# Fitting a nanobody to a DUF427 domain-containing protein

This site on a DUF427 domain-containing protein poses a mixed chemical problem. Its tyrosines and tryptophan offer broad, greasy rings that also carry hydrogen-bonding groups, and charged residues lie nearby. A nanobody must cover the nonpolar surface without stranding polar atoms away from water.

Target sequence: MTLHDSRKPPGPDHPIAIEPNPKRVQVRFAGRVIADSRQALVLREASYPPVQYVPRGDVDMAALERSRHATTCPYKGEASYFTLNHAGQRAENAVWSYEHPHPAVAAIAGHLAFYPDRVESIEES

Starting nanobody: QLQLVESGGGLVQAGGSMRLSCAASRNIKDYAVGWHRQAPGKQRELVAKIIGDKTTYADSVKGRFTISRDNTKNTVYLQMNSLKVEDTAVYYCAADQYGHGPLYWGQGTQVTVSS

The two are predicted to dock like this:
């Protein structure tokens, strides 16, 4: 079964919670702060680690190039991806966004998230 | 990146049992891991998935297949009982991080069920 063709609501078997992060979130890549926000959201989904979703306006979009890669989550919708490119370093598909998220997670519209293993650091302070 | 290697496939008579293993190159505790299968001429389908302690199964295998995980060995298993000819397929292990669907795939192992 492909998951991109059907929508599933979050529930007890697959909980999703989204809350404001009161801390400052900074993402570093190749020696540069590429995201810096006091308005990030924390998304907690099932047994996955928490994810910081940073408002697009707090991201240095010049370091990002849009990828043709896309994935579909039955709970969140279609994720589009960006590749990080800075100072001769490249991290393919290191950043994702649900540009048109399903209604249950509508709050993450306009936000970007980062793979921890594909950036230098994601810090909360 | 994360490497996945399946093993344990082969030929088995209908009604028999077989256990598949998916060995990961590093810790998979925080991944959702699933077994998918693709029969000739058919689309690849999810058979079983484990996220933390929670398991899900395709209706066609419920009660016959069991997915389990040993995080100390970075390995996920698929125990297949009461095998049917319809279970014949290439079985793939796949890992999903952050709910994006499978990000990493193994190369697959053939399971052939003879009558």
């Amino acid at each position: 079964m492909t998951l991109h063709d059907s929508r599933k609501p979050p529930g007890p078997d697959h909980p999703i919670a989204i809350e404001p992060n009161p801390k400052r979130v900074q993402v570093r890549f190749a020696g540069r702060v590429i995201a810096d926000s006091r308005q990030a959201l924390v998304l907690r989904e099932a047994s996955y680690p928490p994810v910081q979703y940073v408002p697009r306006g707090d991201v240095d979009m010049a370091a990002l190039e849009r990828s043709r890669h896309a994935t579909t989550c039955p709970y969140k919708g279609e994720a589009s991806y960006f590749t990080l490119n800075h100072a001769g370093q490249r991290a393919e598909n290191a950043v994702w966004s649900y540009e048109h998220p399903h209604p249950a997670v509508a709050a993450i519209a306009g936000h970007l998230a980062f793979y921890p293993d594909r950036v230098e650091s994601i810090e909360e302070s | 990146q994360l490497q996945l290697v399946e093993s344990g496939g082969g030929l088995v008579q209908a009604g028999g049992s077989m256990r598949l293993s998916c060995a990961a190159s590093r810790n998979i505790k925080d991944y959702a891991v699933g077994w998918h299968r693709q029969a000739p001429g058919k689309q690849r389908e999810l058979v079983a998935k484990i996220i933390g302690d929670k398991t899900t199964y395709a209706d066609s295998v419920k009660g016959r297949f069991t997915i389990s995980r040993d995080n100390t060995k970075n390995t996920v298993y698929l125990q297949m009982n009461s095998l049917k000819v319809e279970d014949t397929a290439v079985y793939y292990c796949a890992a999903d991080q952050y709910g994006h669907g499978p990000l990493y795939w193994g190369q697959g192992t053939q399971v052939t069920v003879s009558s």

All structures and outcomes here are computed predictions about the interface, not measurements. Each round makes one or two swaps in the baseline, the best binder so far. Numbering is sequential along each chain, and CDR1 to CDR3 are the binder's variable loops.

Round 1. Problem: Is the D30N variant predicted to be the better binder? Solution: No, it is predicted to be comparable, so the baseline stays. This CDR1 residue rests against target P49 with or without its charge. Binder G99 gains a backbone hydrogen bond to target Y48, with no evident benefit.

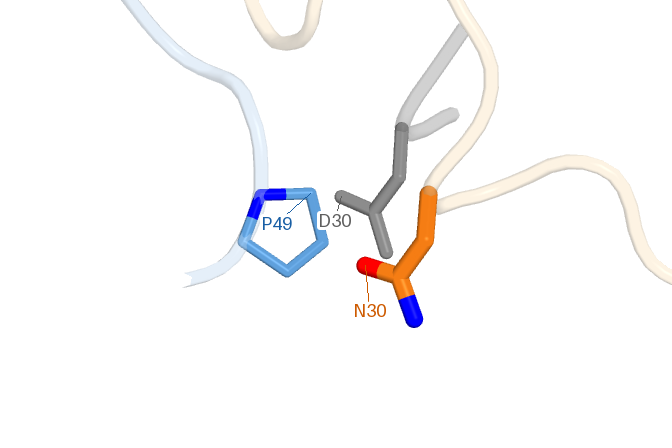
D30N beside target P49, with the old side chain gray, the new one orange and target residues blue. These views use one predicted model apiece and draw its polar contacts as dashes; the text follows the consensus of the predictions, so the two can differ.

Round 2. Problem: Would D30G strengthen the binder's grip? Solution: No, predicted binding stays roughly where it was. Glycine only grazes target S47, Y48 and P49, while binder G99 again bonds to target Y48. Aspartate's contact with the proline appears dispensable.

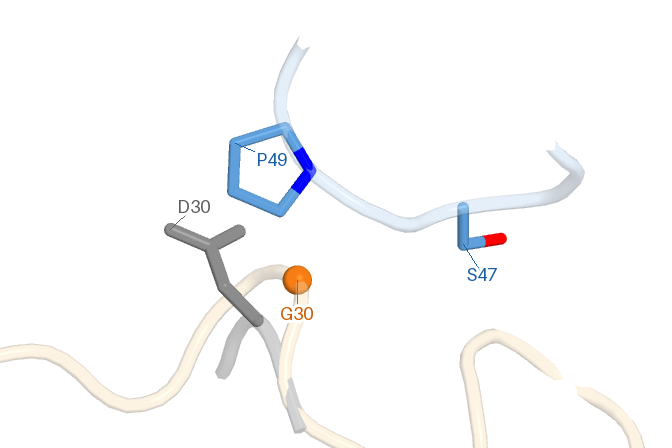
D30G with target S47 and P49.

Round 3. Problem: Would H100G be preferred over the baseline? Solution: No, the baseline is predicted to bind better. This CDR3 histidine hydrogen-bonds to target Y81, W96 and Y115 and lies against target W96, Y98 and Y115. The glycine variant cannot be placed reliably, suggesting that this aromatic cluster needs a side chain to hold.

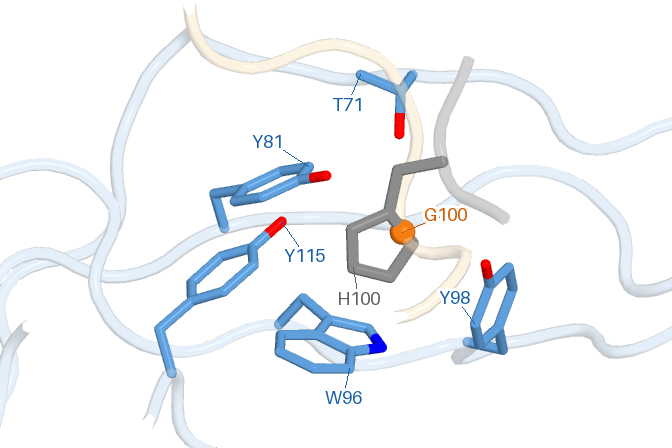
H100G with target Y81, W96, Y98 and Y115.

Round 4. Problem: Does L103E raise, lower or preserve binding? Solution: It raises predicted binding and joins the baseline. Leucine in CDR3 simply leans on target Y115. Glutamate keeps that contact and adds a hydrogen bond to the same residue, so a polar tip probably suits the tyrosine's surroundings.

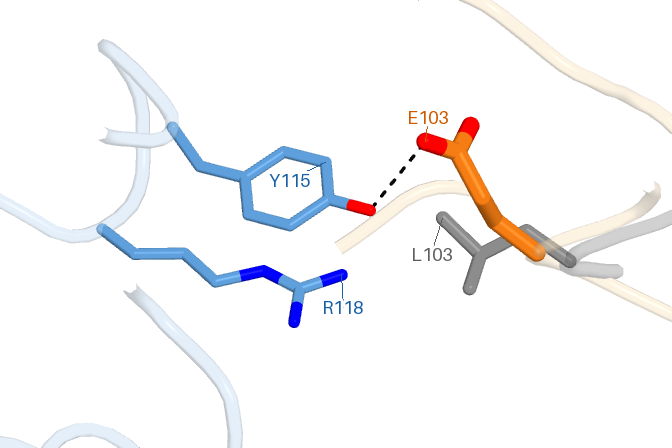
L103E with target Y115 and R118.

Round 5. Problem: Does H100N push affinity up or down? Solution: Up, in the prediction, and the swap is kept. Asparagine retains the backbone hydrogen bond to target T71, the bond to Y115 and the contact with W96, while trading a bond to target Y81 for one to target Y98. It covers fewer rings, and hydrogen bonds vanish from binder Q1 and Y104 to target R118 and from binder E103 to target Y115. The compact amide may fit well enough to outweigh these losses.

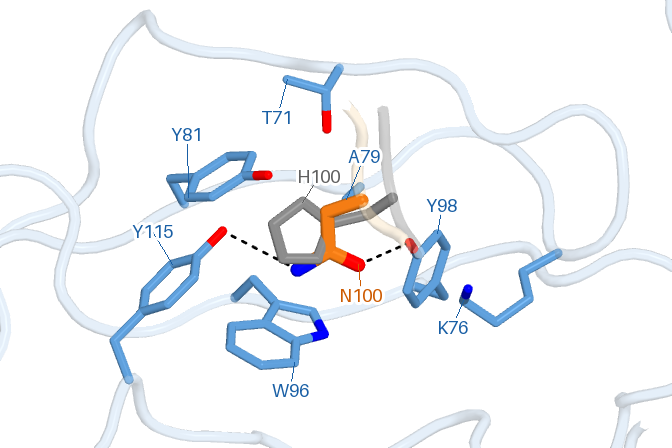
H100N with target T71, Y81, W96, Y98 and Y115.

Round 6. Problem: Does Y98K with E103M make a better binder? Solution: No, it is predicted to be worse. In CDR3, lysine bonds to the backbone of target P50 but gives up tyrosine's contact with target P49, which binder Q97 also loses. Methionine replaces glutamate's salt bridge to target R118 with a backbone hydrogen bond. Either a charge amid nonpolar residues or the missing bridge could be responsible.

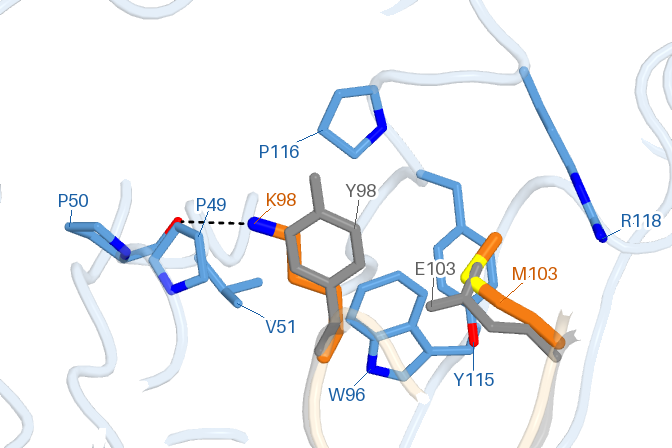
Y98K and E103M with target P49, P50, Y115 and R118.

Round 7. Problem: Would Q97F with N100G tighten the grip? Solution: No, the predicted grip is far weaker, and no dependable arrangement emerges. The swaps remove a CDR3 glutamine that touches target P49 and the amide bonded to target Y98 and Y115. This echoes round 3, though phenylalanine may share the blame.

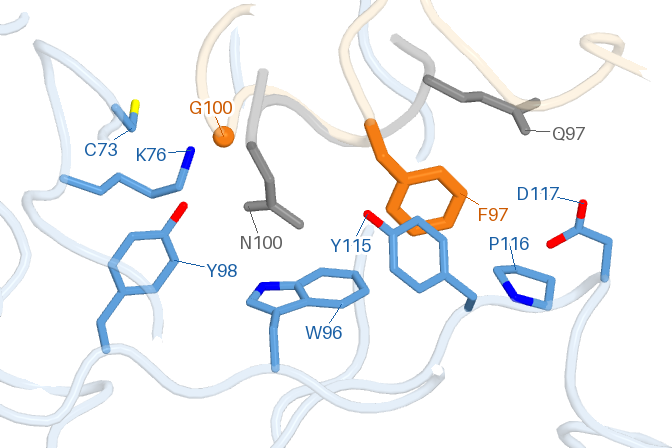
Q97F and N100G with target W96, Y98, Y115 and P116.

Round 8. Problem: Would A32L with N100H be favored over the baseline? Solution: No, the baseline is expected to bind far better. Leucine in CDR1 meets target Y48, as alanine does. Histidine lacks asparagine's bonds to target Y98 and Y115, and binder E103 slips off target Y115. Undoing round 5 plausibly hurts, but leucine's extra bulk could too.

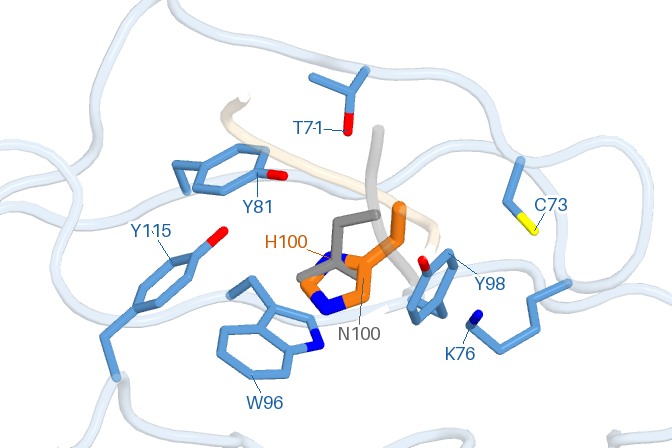
N100H with target T71, W96, Y98 and Y115.

Round 9. Problem: Does G99W with N100G raise, lower or preserve binding? Solution: It sharply lowers predicted binding, leaving the complex uncertain. In the baseline, binder G99 and N100 make backbone hydrogen bonds to target K76 and T71, respectively. Tryptophan may crowd this close approach of CDR3 just as its neighbor loses an anchoring amide.

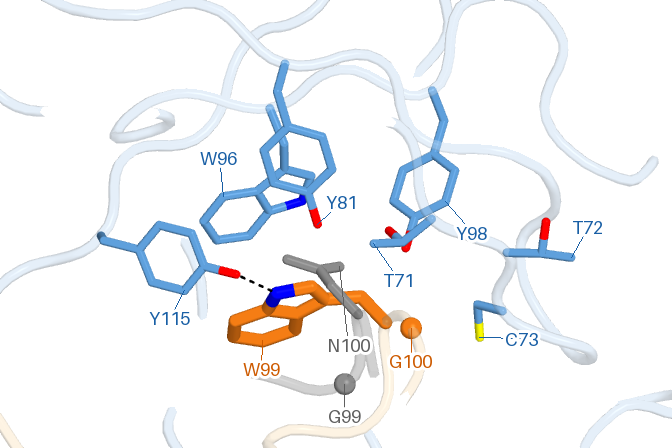
G99W and N100G with target T71, C73, W96 and Y115.

Round 10. Problem: Which way does Y98L move affinity? Solution: Neither way, the prediction suggests, so tyrosine stays. Leucine still covers target P49, V51, W96 and Y115, missing only P116. Binder Q97 leaves target P49, and binder E103 loses its bridge to target R118. Nonpolar bulk seems sufficient here without a ring.

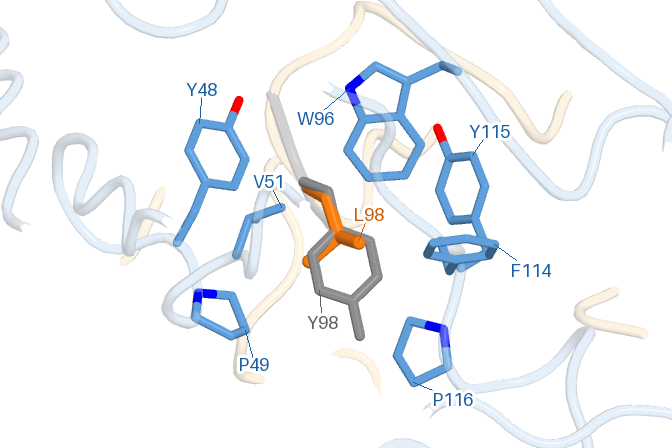
Y98L with target P49, V51, W96, Y115 and P116.

Round 11. Problem: Is E103D predicted to improve the binder? Solution: No, it comes out comparable, and glutamate remains. The shorter acid gives up the bridge to target R118, but hydrogen-bonds to target Y115 and avoids the like charge of target D117. These effects may cancel. Binder Q97 also loses contact with target P49.

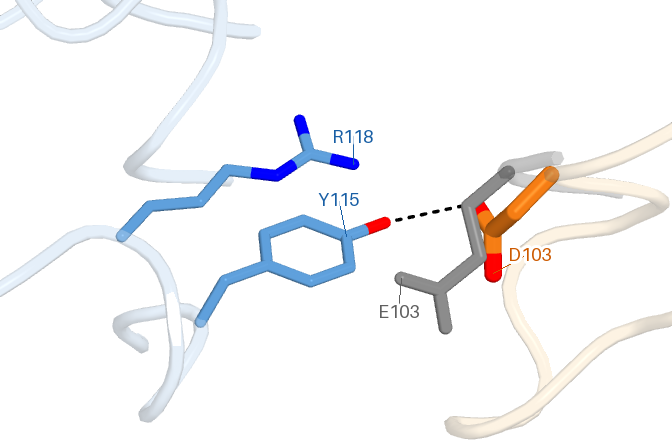
E103D with target Y115 and R118.

Round 12. Problem: Would Y98F with N100F strengthen the hold? Solution: No, the modelled hold is much weaker, with no trustworthy placement. The first swap removes only a hydroxyl from the ring lying on target V51 and W96. The second puts a bulky ring where an amide bonds to target Y98 and Y115. That looks more disruptive, although neither is tested alone.

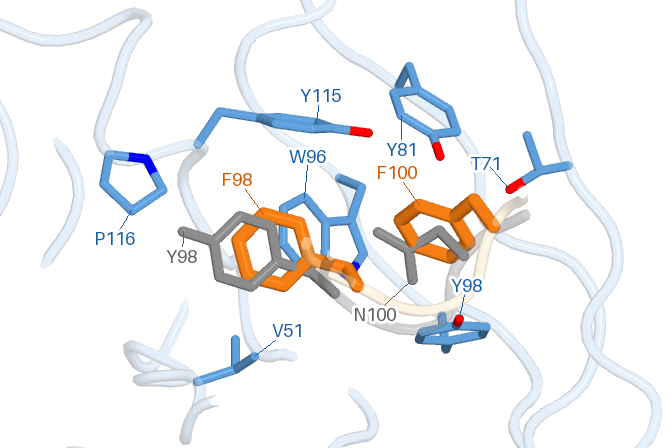
Y98F and N100F with target V51, W96, Y98 and Y115.

Round 13. Problem: Would D96L engage the target better than the baseline? Solution: No, the baseline binds better in the prediction. This CDR3 aspartate hydrogen-bonds to target Y48, which leucine's side chain cannot do. Leucine instead touches target L3, and the binder shifts. Binder R26 and Q97 gain contacts around target D117, but the backbone bonds to target K76 and T71 disappear. Aspartate probably helps align the loop.

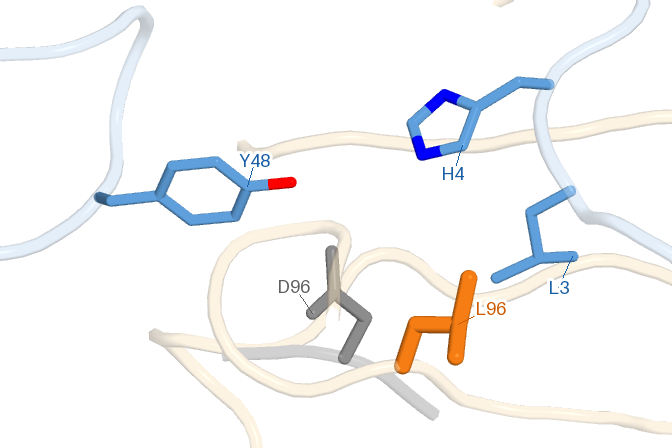
D96L with target L3, H4 and Y48.

Round 14. Problem: What does D96I with G99R do to binding? Solution: It greatly lowers predicted binding, and the binder's position becomes unclear. Isoleucine cannot reproduce aspartate's bond to target Y48, while arginine adds bulk and positive charge where glycine bonds to target K76. Either could unsettle CDR3.

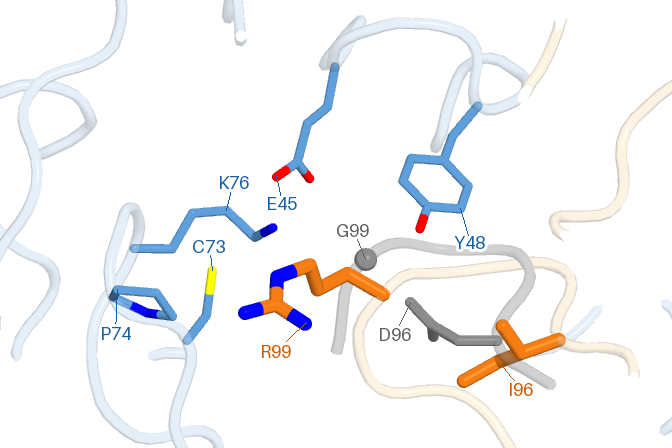
D96I and G99R with target E45, Y48 and K76.

Round 15. Problem: Does I51L with K54H send affinity up or down? Solution: Computed affinity goes up, and both CDR2 swaps carry forward. Leucine keeps isoleucine's contact with target S47 and also reaches Y48. Histidine rests against target D13, replacing lysine's salt bridge. A better shape match may outweigh the lost charge pair, but neither swap can be credited alone.

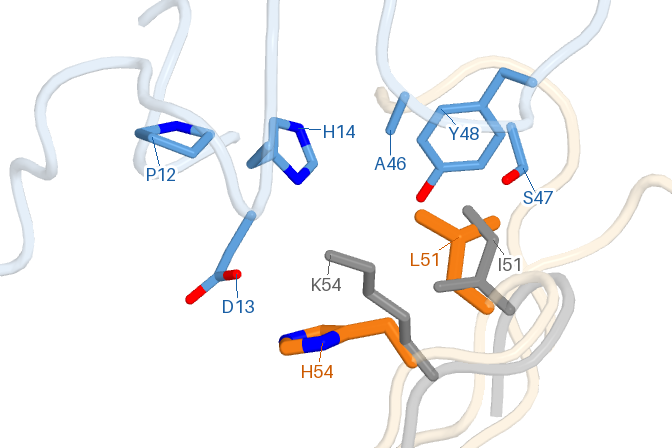
I51L and K54H with target D13, S47 and Y48.

Round 16. Problem: Is the variant with D30T and Y98L the better binder? Solution: Yes, it is predicted to be better and becomes the baseline. Threonine stays on target P49, and leucine keeps tyrosine's partners except target P116. Binder Q97 now touches target Y115, while binder E103 exchanges its bridge to target R118 for a hydrogen bond to target Y81. Y98L alone is neutral in round 10, so the gain may depend on threonine or on the combination with the newer CDR2.

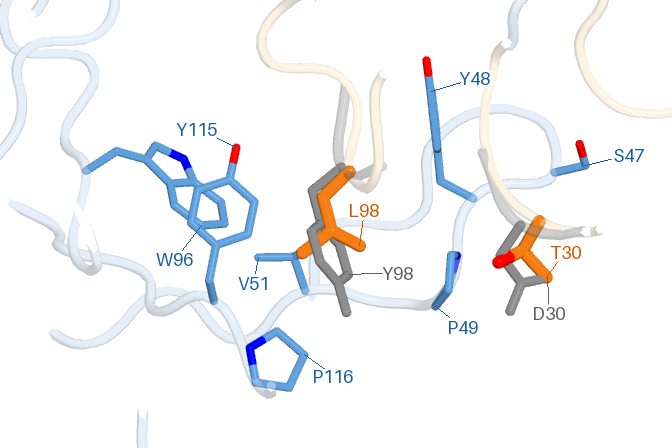
D30T and Y98L with target P49, V51, W96 and Y115.

Round 17. Problem: Would T30N with L98Y firm up the grip? Solution: No, the predicted grip weakens. Asparagine still touches target P49, and tyrosine regains target P116. Binder L51 and D96 add contacts with target S47 and Y48, respectively. However, binder E103 returns from target Y81 to R118, and binder Q97 leaves target Y115. The arrangement of contacts may matter more than their abundance.

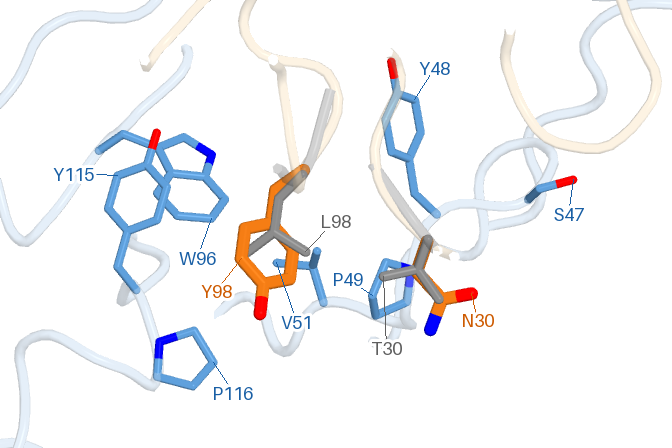
T30N and L98Y with target P49, V51, Y115 and P116.

Round 18. Problem: Would Q97I be preferred to the baseline? Solution: No, the baseline is expected to bind better. Both side chains lie against target Y115, and binder D96 even gains packing against target Y48. The contacts do not explain this drop.

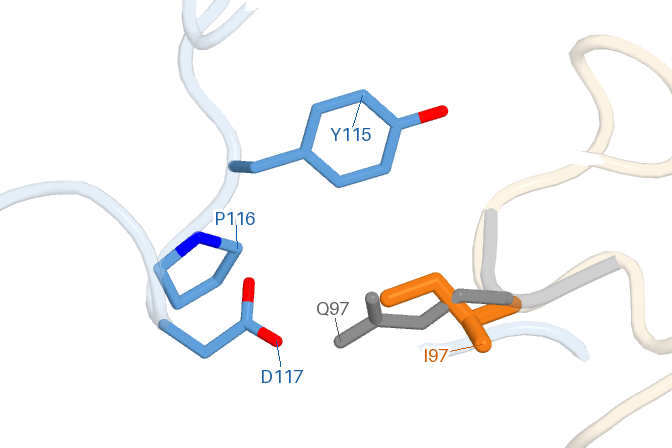
Q97I with target Y115, P116 and D117.

The best design overall comes from round 16 and carries D30T, I51L, K54H, Y98L, H100N and L103E. It is predicted to bind far better than the start, with a confidently modelled interface.

Final nanobody: QLQLVESGGGLVQAGGSMRLSCAASRNIKTYAVGWHRQAPGKQRELVAKILGDHTTYADSVKGRFTISRDNTKNTVYLQMNSLKVEDTAVYYCAADQLGNGPEYWGQGTQVTVSS

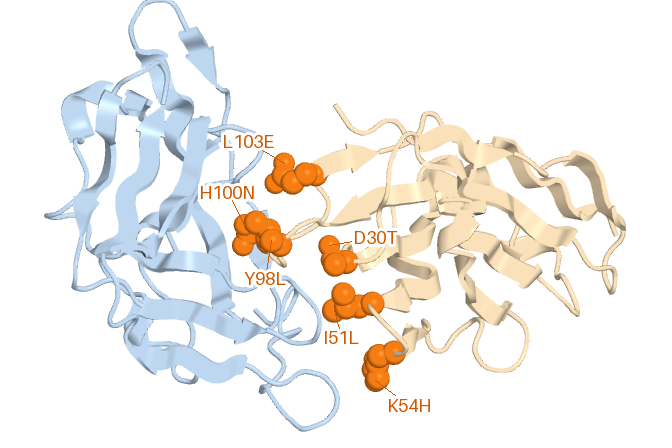
The final complex, with the target pale blue, the binder pale orange and side chains that differ from the start as orange spheres.

So what does this target want? The predictions favor an interface carried by CDR3. Binder D96 hydrogen-bonds to target Y48, and glutamine is preferred to isoleucine at binder position 97. A hydrophobic side chain at binder position 98 covers target P49, V51, W96 and Y115. Binder G99 brings its backbone to target K76, and binder N100 offers a small amide to target Y98 and Y115. At binder position 103, either acid serves.

Around that core, the favored combination puts binder T30 on target P49, binder A32 and L51 on target Y48, and binder H54 on target D13, with a salt bridge from binder R26 to target D117.

The predictions argue against leucine at binder position 96 and glycine at 100. Lysine at 98, bulky residues at 99 and phenylalanine at 100 also look best avoided, although that evidence comes only from paired swaps.